Side-chain replacements in a minibinder against a DUF6950 domain-containing protein

The target was a DUF6950 domain-containing protein from Methylocystaceae.

Target sequence: MPMPITEERLDEYLDEVSEDVRFWQDSHCLLFLARWVAVVRPDFALEPLLGRVSGPVSAYRFLQREGGVDAYVSSEAARAGLALTTAAAARLGAIGLVRVPRAKGGDLTFGCIRTASRWSIRTREGLVELDASRIRVQPHLVWDV

Starting binder sequence: GSVIVRLKLRYEIDGEKVLVIVDVPIPTDGKTPEEIEQGIIDILSAFPAIYAAIRPLVREYVRRKRQ

All structures and outcomes described here were computed predictions, and none was checked by experiment.

(1) The first mutant carried Y51F, at a tyrosine in the binder's helix that lay against target E125. When it was introduced, predicted binding was essentially unchanged. Phenylalanine kept the contact, suggesting that the hydroxyl added little, and the starting design remained the current lead.

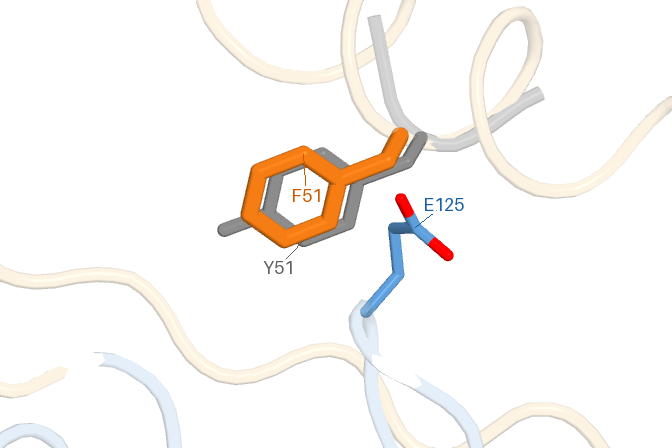
Y51F beside target E125, with the old side chain gray, the new one orange and target residues blue. Throughout, dashed lines are the polar contacts of just the one model drawn; only those that persist from model to model count as bonds in the text.

(2) K8N replaced a lysine in the binder's first strand that paired its backbone with target L127, rested against that residue and formed a salt bridge with target E129. As modeled, it appeared to impair binding. The binder could not be placed reliably, perhaps because the short, neutral asparagine gave up the charge pair and was less suited to a strand.

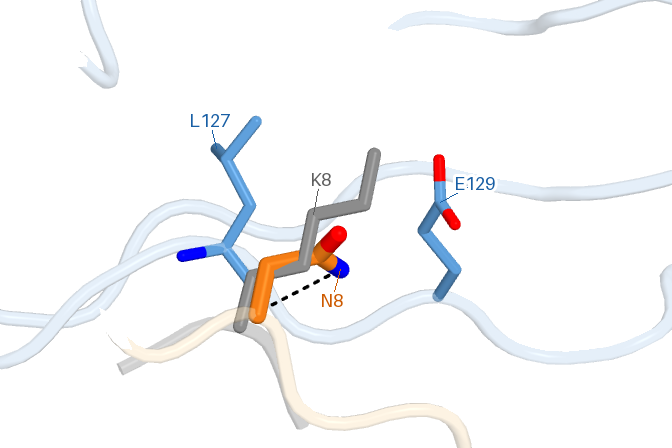
K8N with target L127 and E129.

(3) K8Y/P48N changed the same lysine together with a helix proline that touched target E125. Predicted binding was worse than that of the current lead, and again no dependable complex emerged. Loss of the lysine was a plausible common cause, although P48N may have contributed.

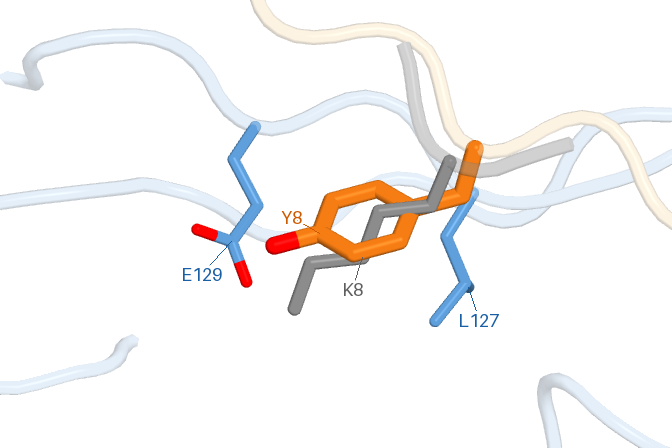
K8Y with target L127 and E129.

(4) E34D shortened a helix glutamate that lay against target R136 and formed a salt bridge with it. Its computed effect on binding was neutral. Aspartate lost the packing but retained the charge pair, so the extra length seemed dispensable.

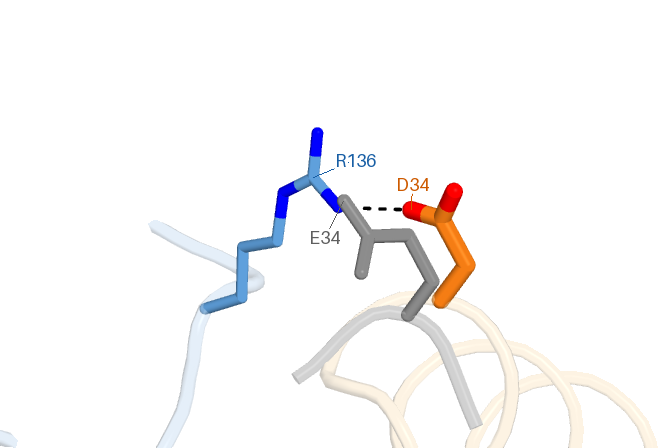
E34D with target R136.

(5) L44Y replaced a helix leucine in contact with target V100 and V128. Here, modeled binding worsened, and the binder's position became uncertain. A larger ring with a polar tip probably fitted poorly against the two nonpolar valines.

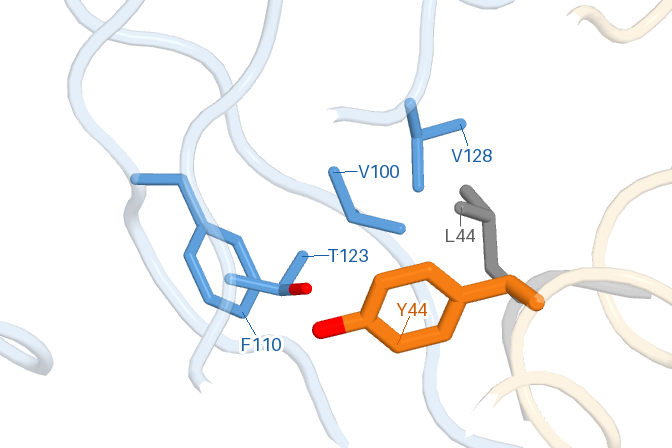
L44Y among target V100, F110, T123 and V128.

(6) R10P removed a first-strand arginine that hydrogen-bonded to target S18 and lay against S18 and E19. All told, this mutant was predicted to bind more strongly, and it became the current lead. Proline met target V21 and W24, while binder K8 gained contact with target S18. A compact, nonpolar ring on this hydrophobic patch seemed worth more than the flexible arginine's polar contacts.

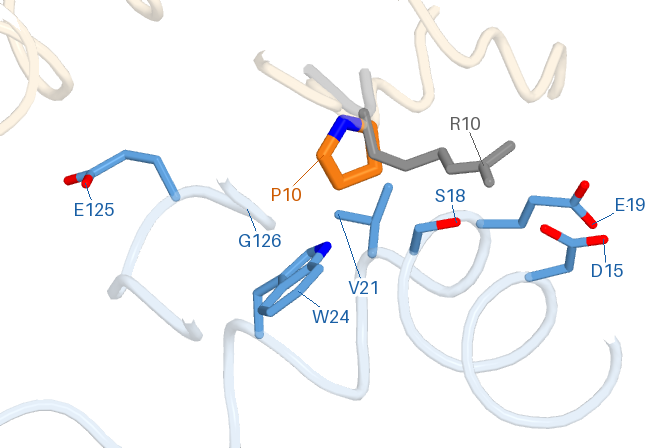
R10P near target S18, E19, V21 and W24.

(7) P10R/L19P exchanged the proline at target V21 and W24 for arginine and replaced a second-strand leucine that touched target S18. With both introduced, predicted binding was weakened. R10 formed a salt bridge with target E19 but did not contact W24, and P19 made no lasting contact. The reversion probably undid the earlier gain, and proline at 19 may also have disturbed its strand.

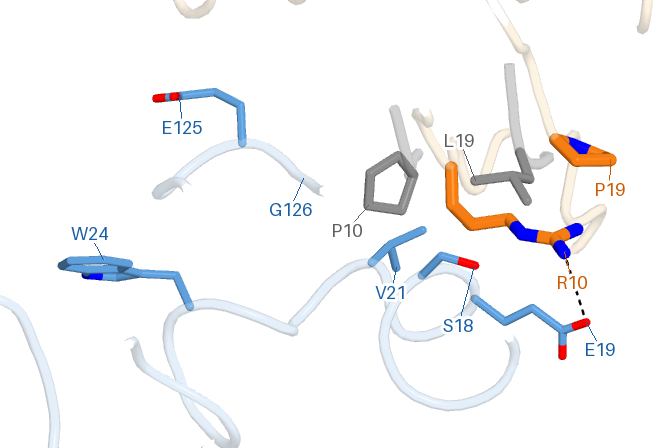
P10R/L19P near target S18, E19, V21 and W24.

(8) V5I enlarged a first-strand valine resting on target L130. In the model it appeared to leave binding unaffected. Isoleucine met the same leucine, suggesting that either branched, nonpolar side chain sufficed.

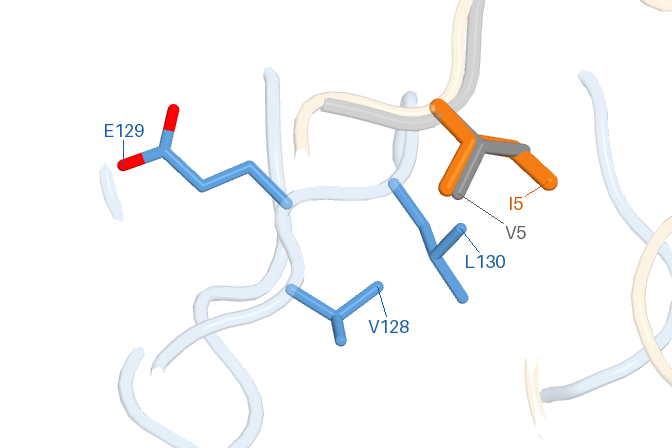
V5I with target V128, E129 and L130.

(9) E34K reversed the charge of the glutamate paired with target R136. Expected binding was about equal to that of the current lead. Lysine found no steady partner, so this salt bridge was apparently expendable, although new contacts of binder K8 and I40 with target E129 and V137, respectively, may have compensated.

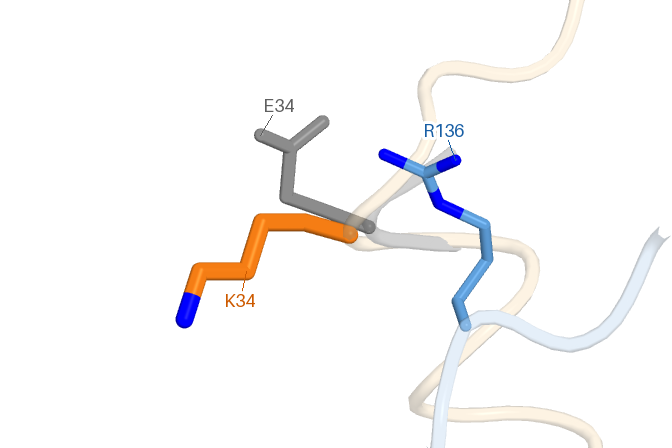
E34K with target R136.

(10) P10R/I41A removed the proline at target V21 and W24 and truncated a helix isoleucine that touched target V100 and P101. The prediction for binding was unfavorable, with no reliable bound arrangement. Because this mutant differed from the starting design only by I41A, and that design had a defined interface, the isoleucine's nonpolar bulk probably helped seat the helix.

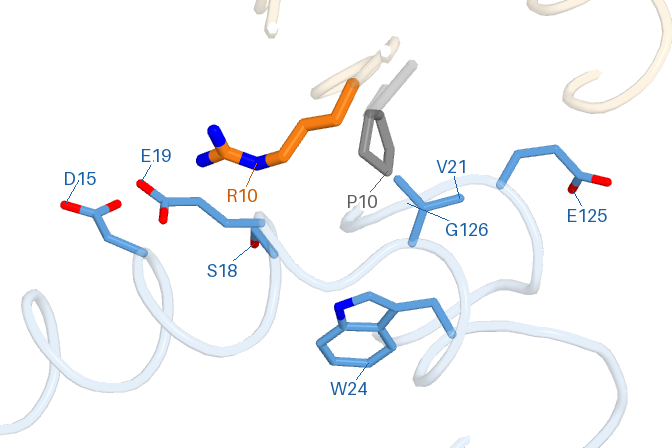
P10R near target S18, E19, V21 and W24.

(11) E37D/S45N changed two helix residues, a glutamate against target R136 and V137 and a serine that only grazed target P101 and A103. In this case predicted binding improved greatly, and both replacements joined R10P in the current lead. D37 kept its neighbors and hydrogen-bonded to the backbone of target R136, N45 bonded to that of target P101, and binder S2 gained a backbone hydrogen bond to target R134. These bonds plausibly secured the binder to the target's loops, though the credit could not be divided between the replacements.

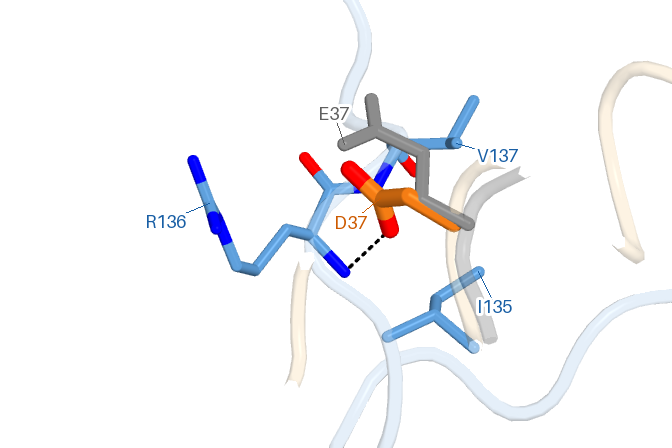
E37D with target I135, R136 and V137.

(12) L19K/D37Q replaced the leucine at target S18 and the aspartate bonded to the backbone of target R136. When the pair entered the current lead, computed binding stayed much the same. K19 gained a salt bridge with target D15 and a hydrogen bond to S18. Q37 kept the backbone bond, but binder S2 lost its bond to target R134. Gains and losses may have canceled, or each may have been small.

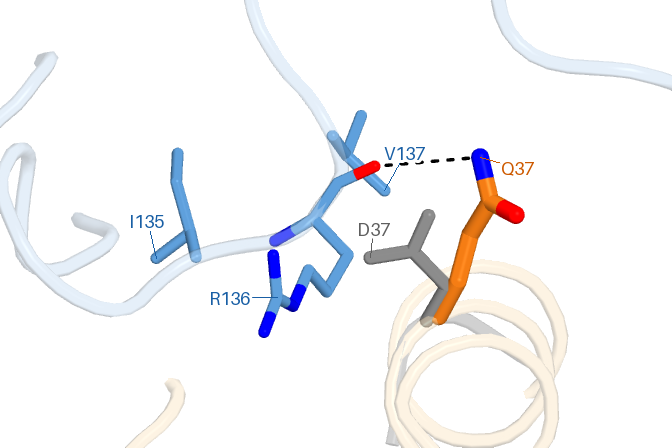
D37Q with target I135, R136 and V137.

(13) L19N placed a small amide where leucine had touched target S18. It appeared to have no real effect on modeled binding. Asparagine lay against target E19 instead, suggesting that this position did not need a hydrophobic side chain.

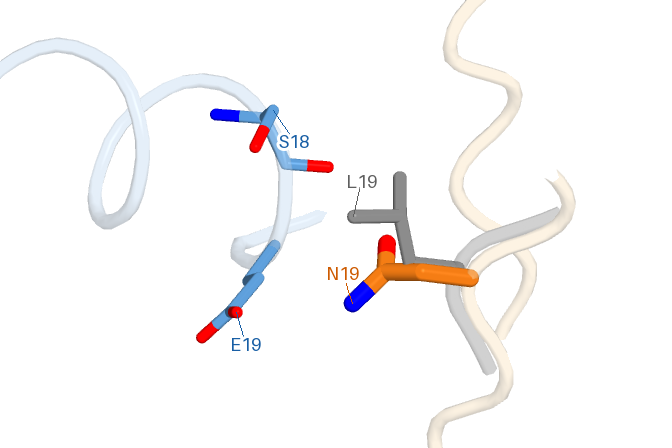
L19N with target S18 and E19.

(14) F47Y added a hydroxyl to a helix phenylalanine set against target T123, E125, G126 and V128. Predicted binding fell below that of the current lead. Tyrosine kept the same neighbors, so the contacts did not explain the decline, although partly burying the hydroxyl may have been costly.

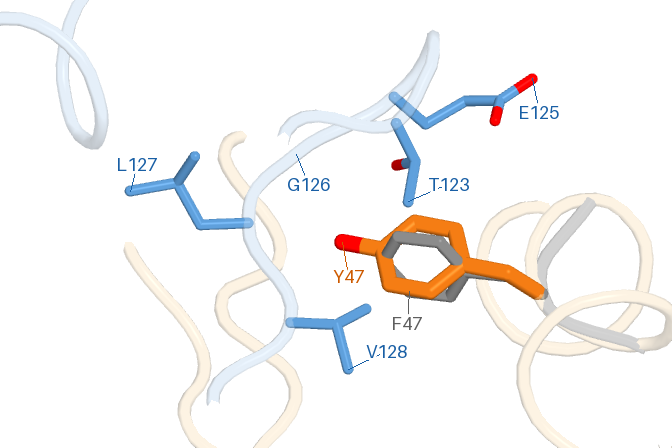
F47Y among target T123, E125, G126 and V128.

(15) L7F replaced a first-strand leucine lying on target V128. Its effect on binding was computed to be unfavorable. Phenylalanine still touched V128, so no lost contact accounted for the result. The larger, stiffer ring may have fitted less well between binder and target.

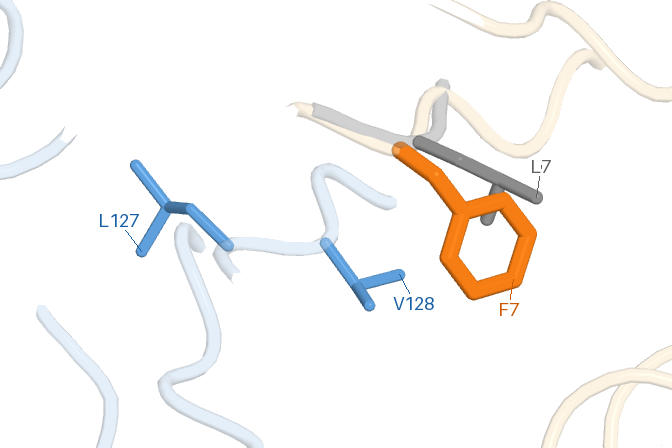
L7F with target L127 and V128.

(16) Y51F, at the tyrosine against target E125, was examined again in the current lead. Predicted binding held. The ring still met E125, consistent with a dispensable hydroxyl in both backgrounds.

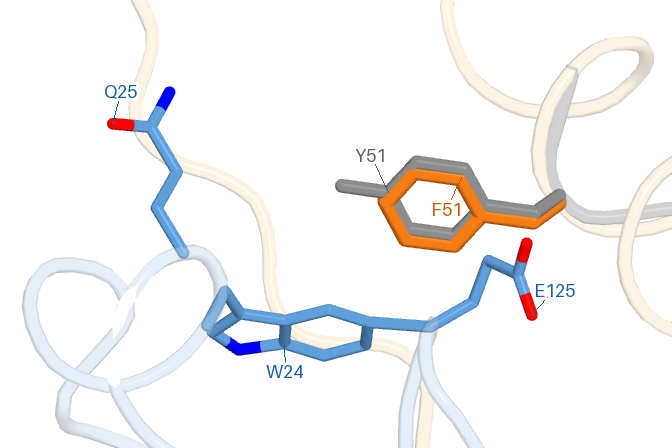
Y51F near target W24, Q25 and E125.

(17) I40A truncated a helix isoleucine that touched target L130 and I135. Overall, the mutant was predicted to bind far more strongly, and it became the current lead. Alanine retained both contacts, while binder D37 gained a salt bridge with target R136 and binder L44 reached target I121. The smaller side chain probably let the helix settle closer to the target.

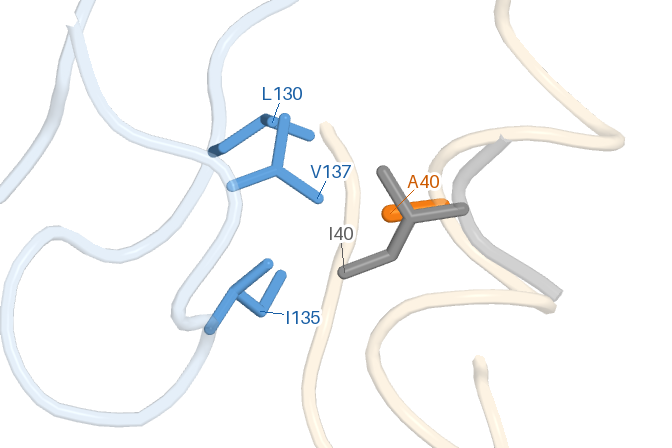
I40A with target L130, I135 and V137.

(18) N45Q lengthened the asparagine that, in the current lead, hydrogen-bonded to the backbones of target P101 and A103 and lay against R102. Its introduction left predicted binding essentially unchanged, and it was not carried forward. Glutamine kept the bond to P101 and rested against A103, so either amide seemed able to serve this loop.

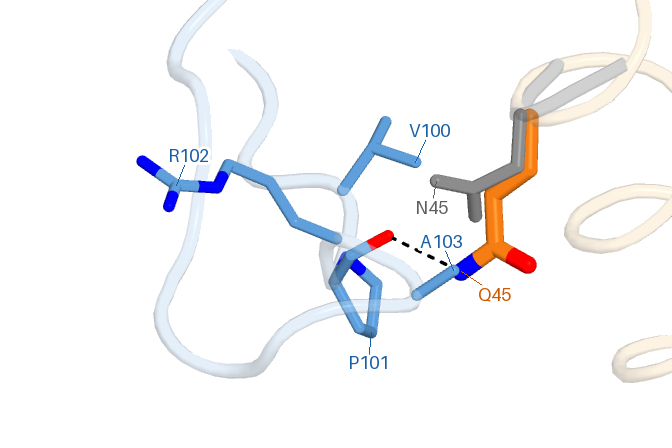
N45Q with target V100, P101, R102 and A103.

The best design overall carried R10P/E37D/I40A/S45N. Its interface was modeled with confidence, and its predicted binding was far better than that of the starting design.

Final binder sequence: GSVIVRLKLPYEIDGEKVLVIVDVPIPTDGKTPEEIDQGAIDILNAFPAIYAAIRPLVREYVRRKRQ

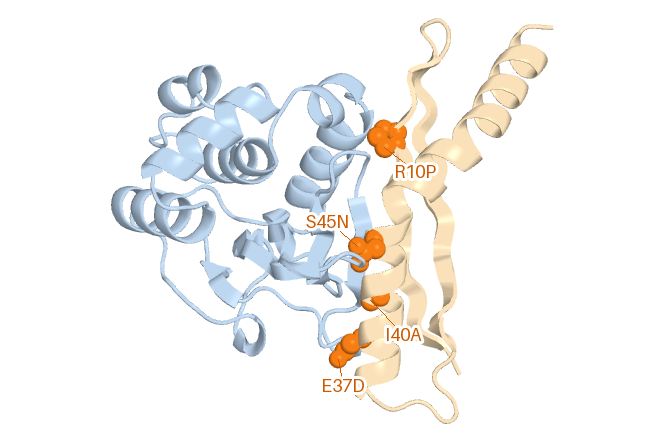
The final complex, with the target pale blue, the binder pale orange and side chains that differ from the start as orange spheres.

The predictions favored a binder whose first strand paired with target L127 and E129, with lysine at 8 to meet the charge of E129, leucine at 7, valine or isoleucine at 5, and proline at 10 beside target W24. Along the binder's helix, they favored nonpolar side chains matched to the available space: a small alanine at 40 against target L130 and I135, probably isoleucine at 41 by target P101, and leucine at 44 and phenylalanine at 47 around target V128. Polar groups able to hydrogen-bond to the target's loop backbones completed the interface, with aspartate at 37 and an amide at 45.

Binder positions 19, 34 and 51 tolerated some change, although proline at 19 remained suspect. The predictions argued against losing the lysine at 8, restoring arginine at 10 or isoleucine at 40, placing aromatic rings at 7 or 44, and adding a hydroxyl at 47.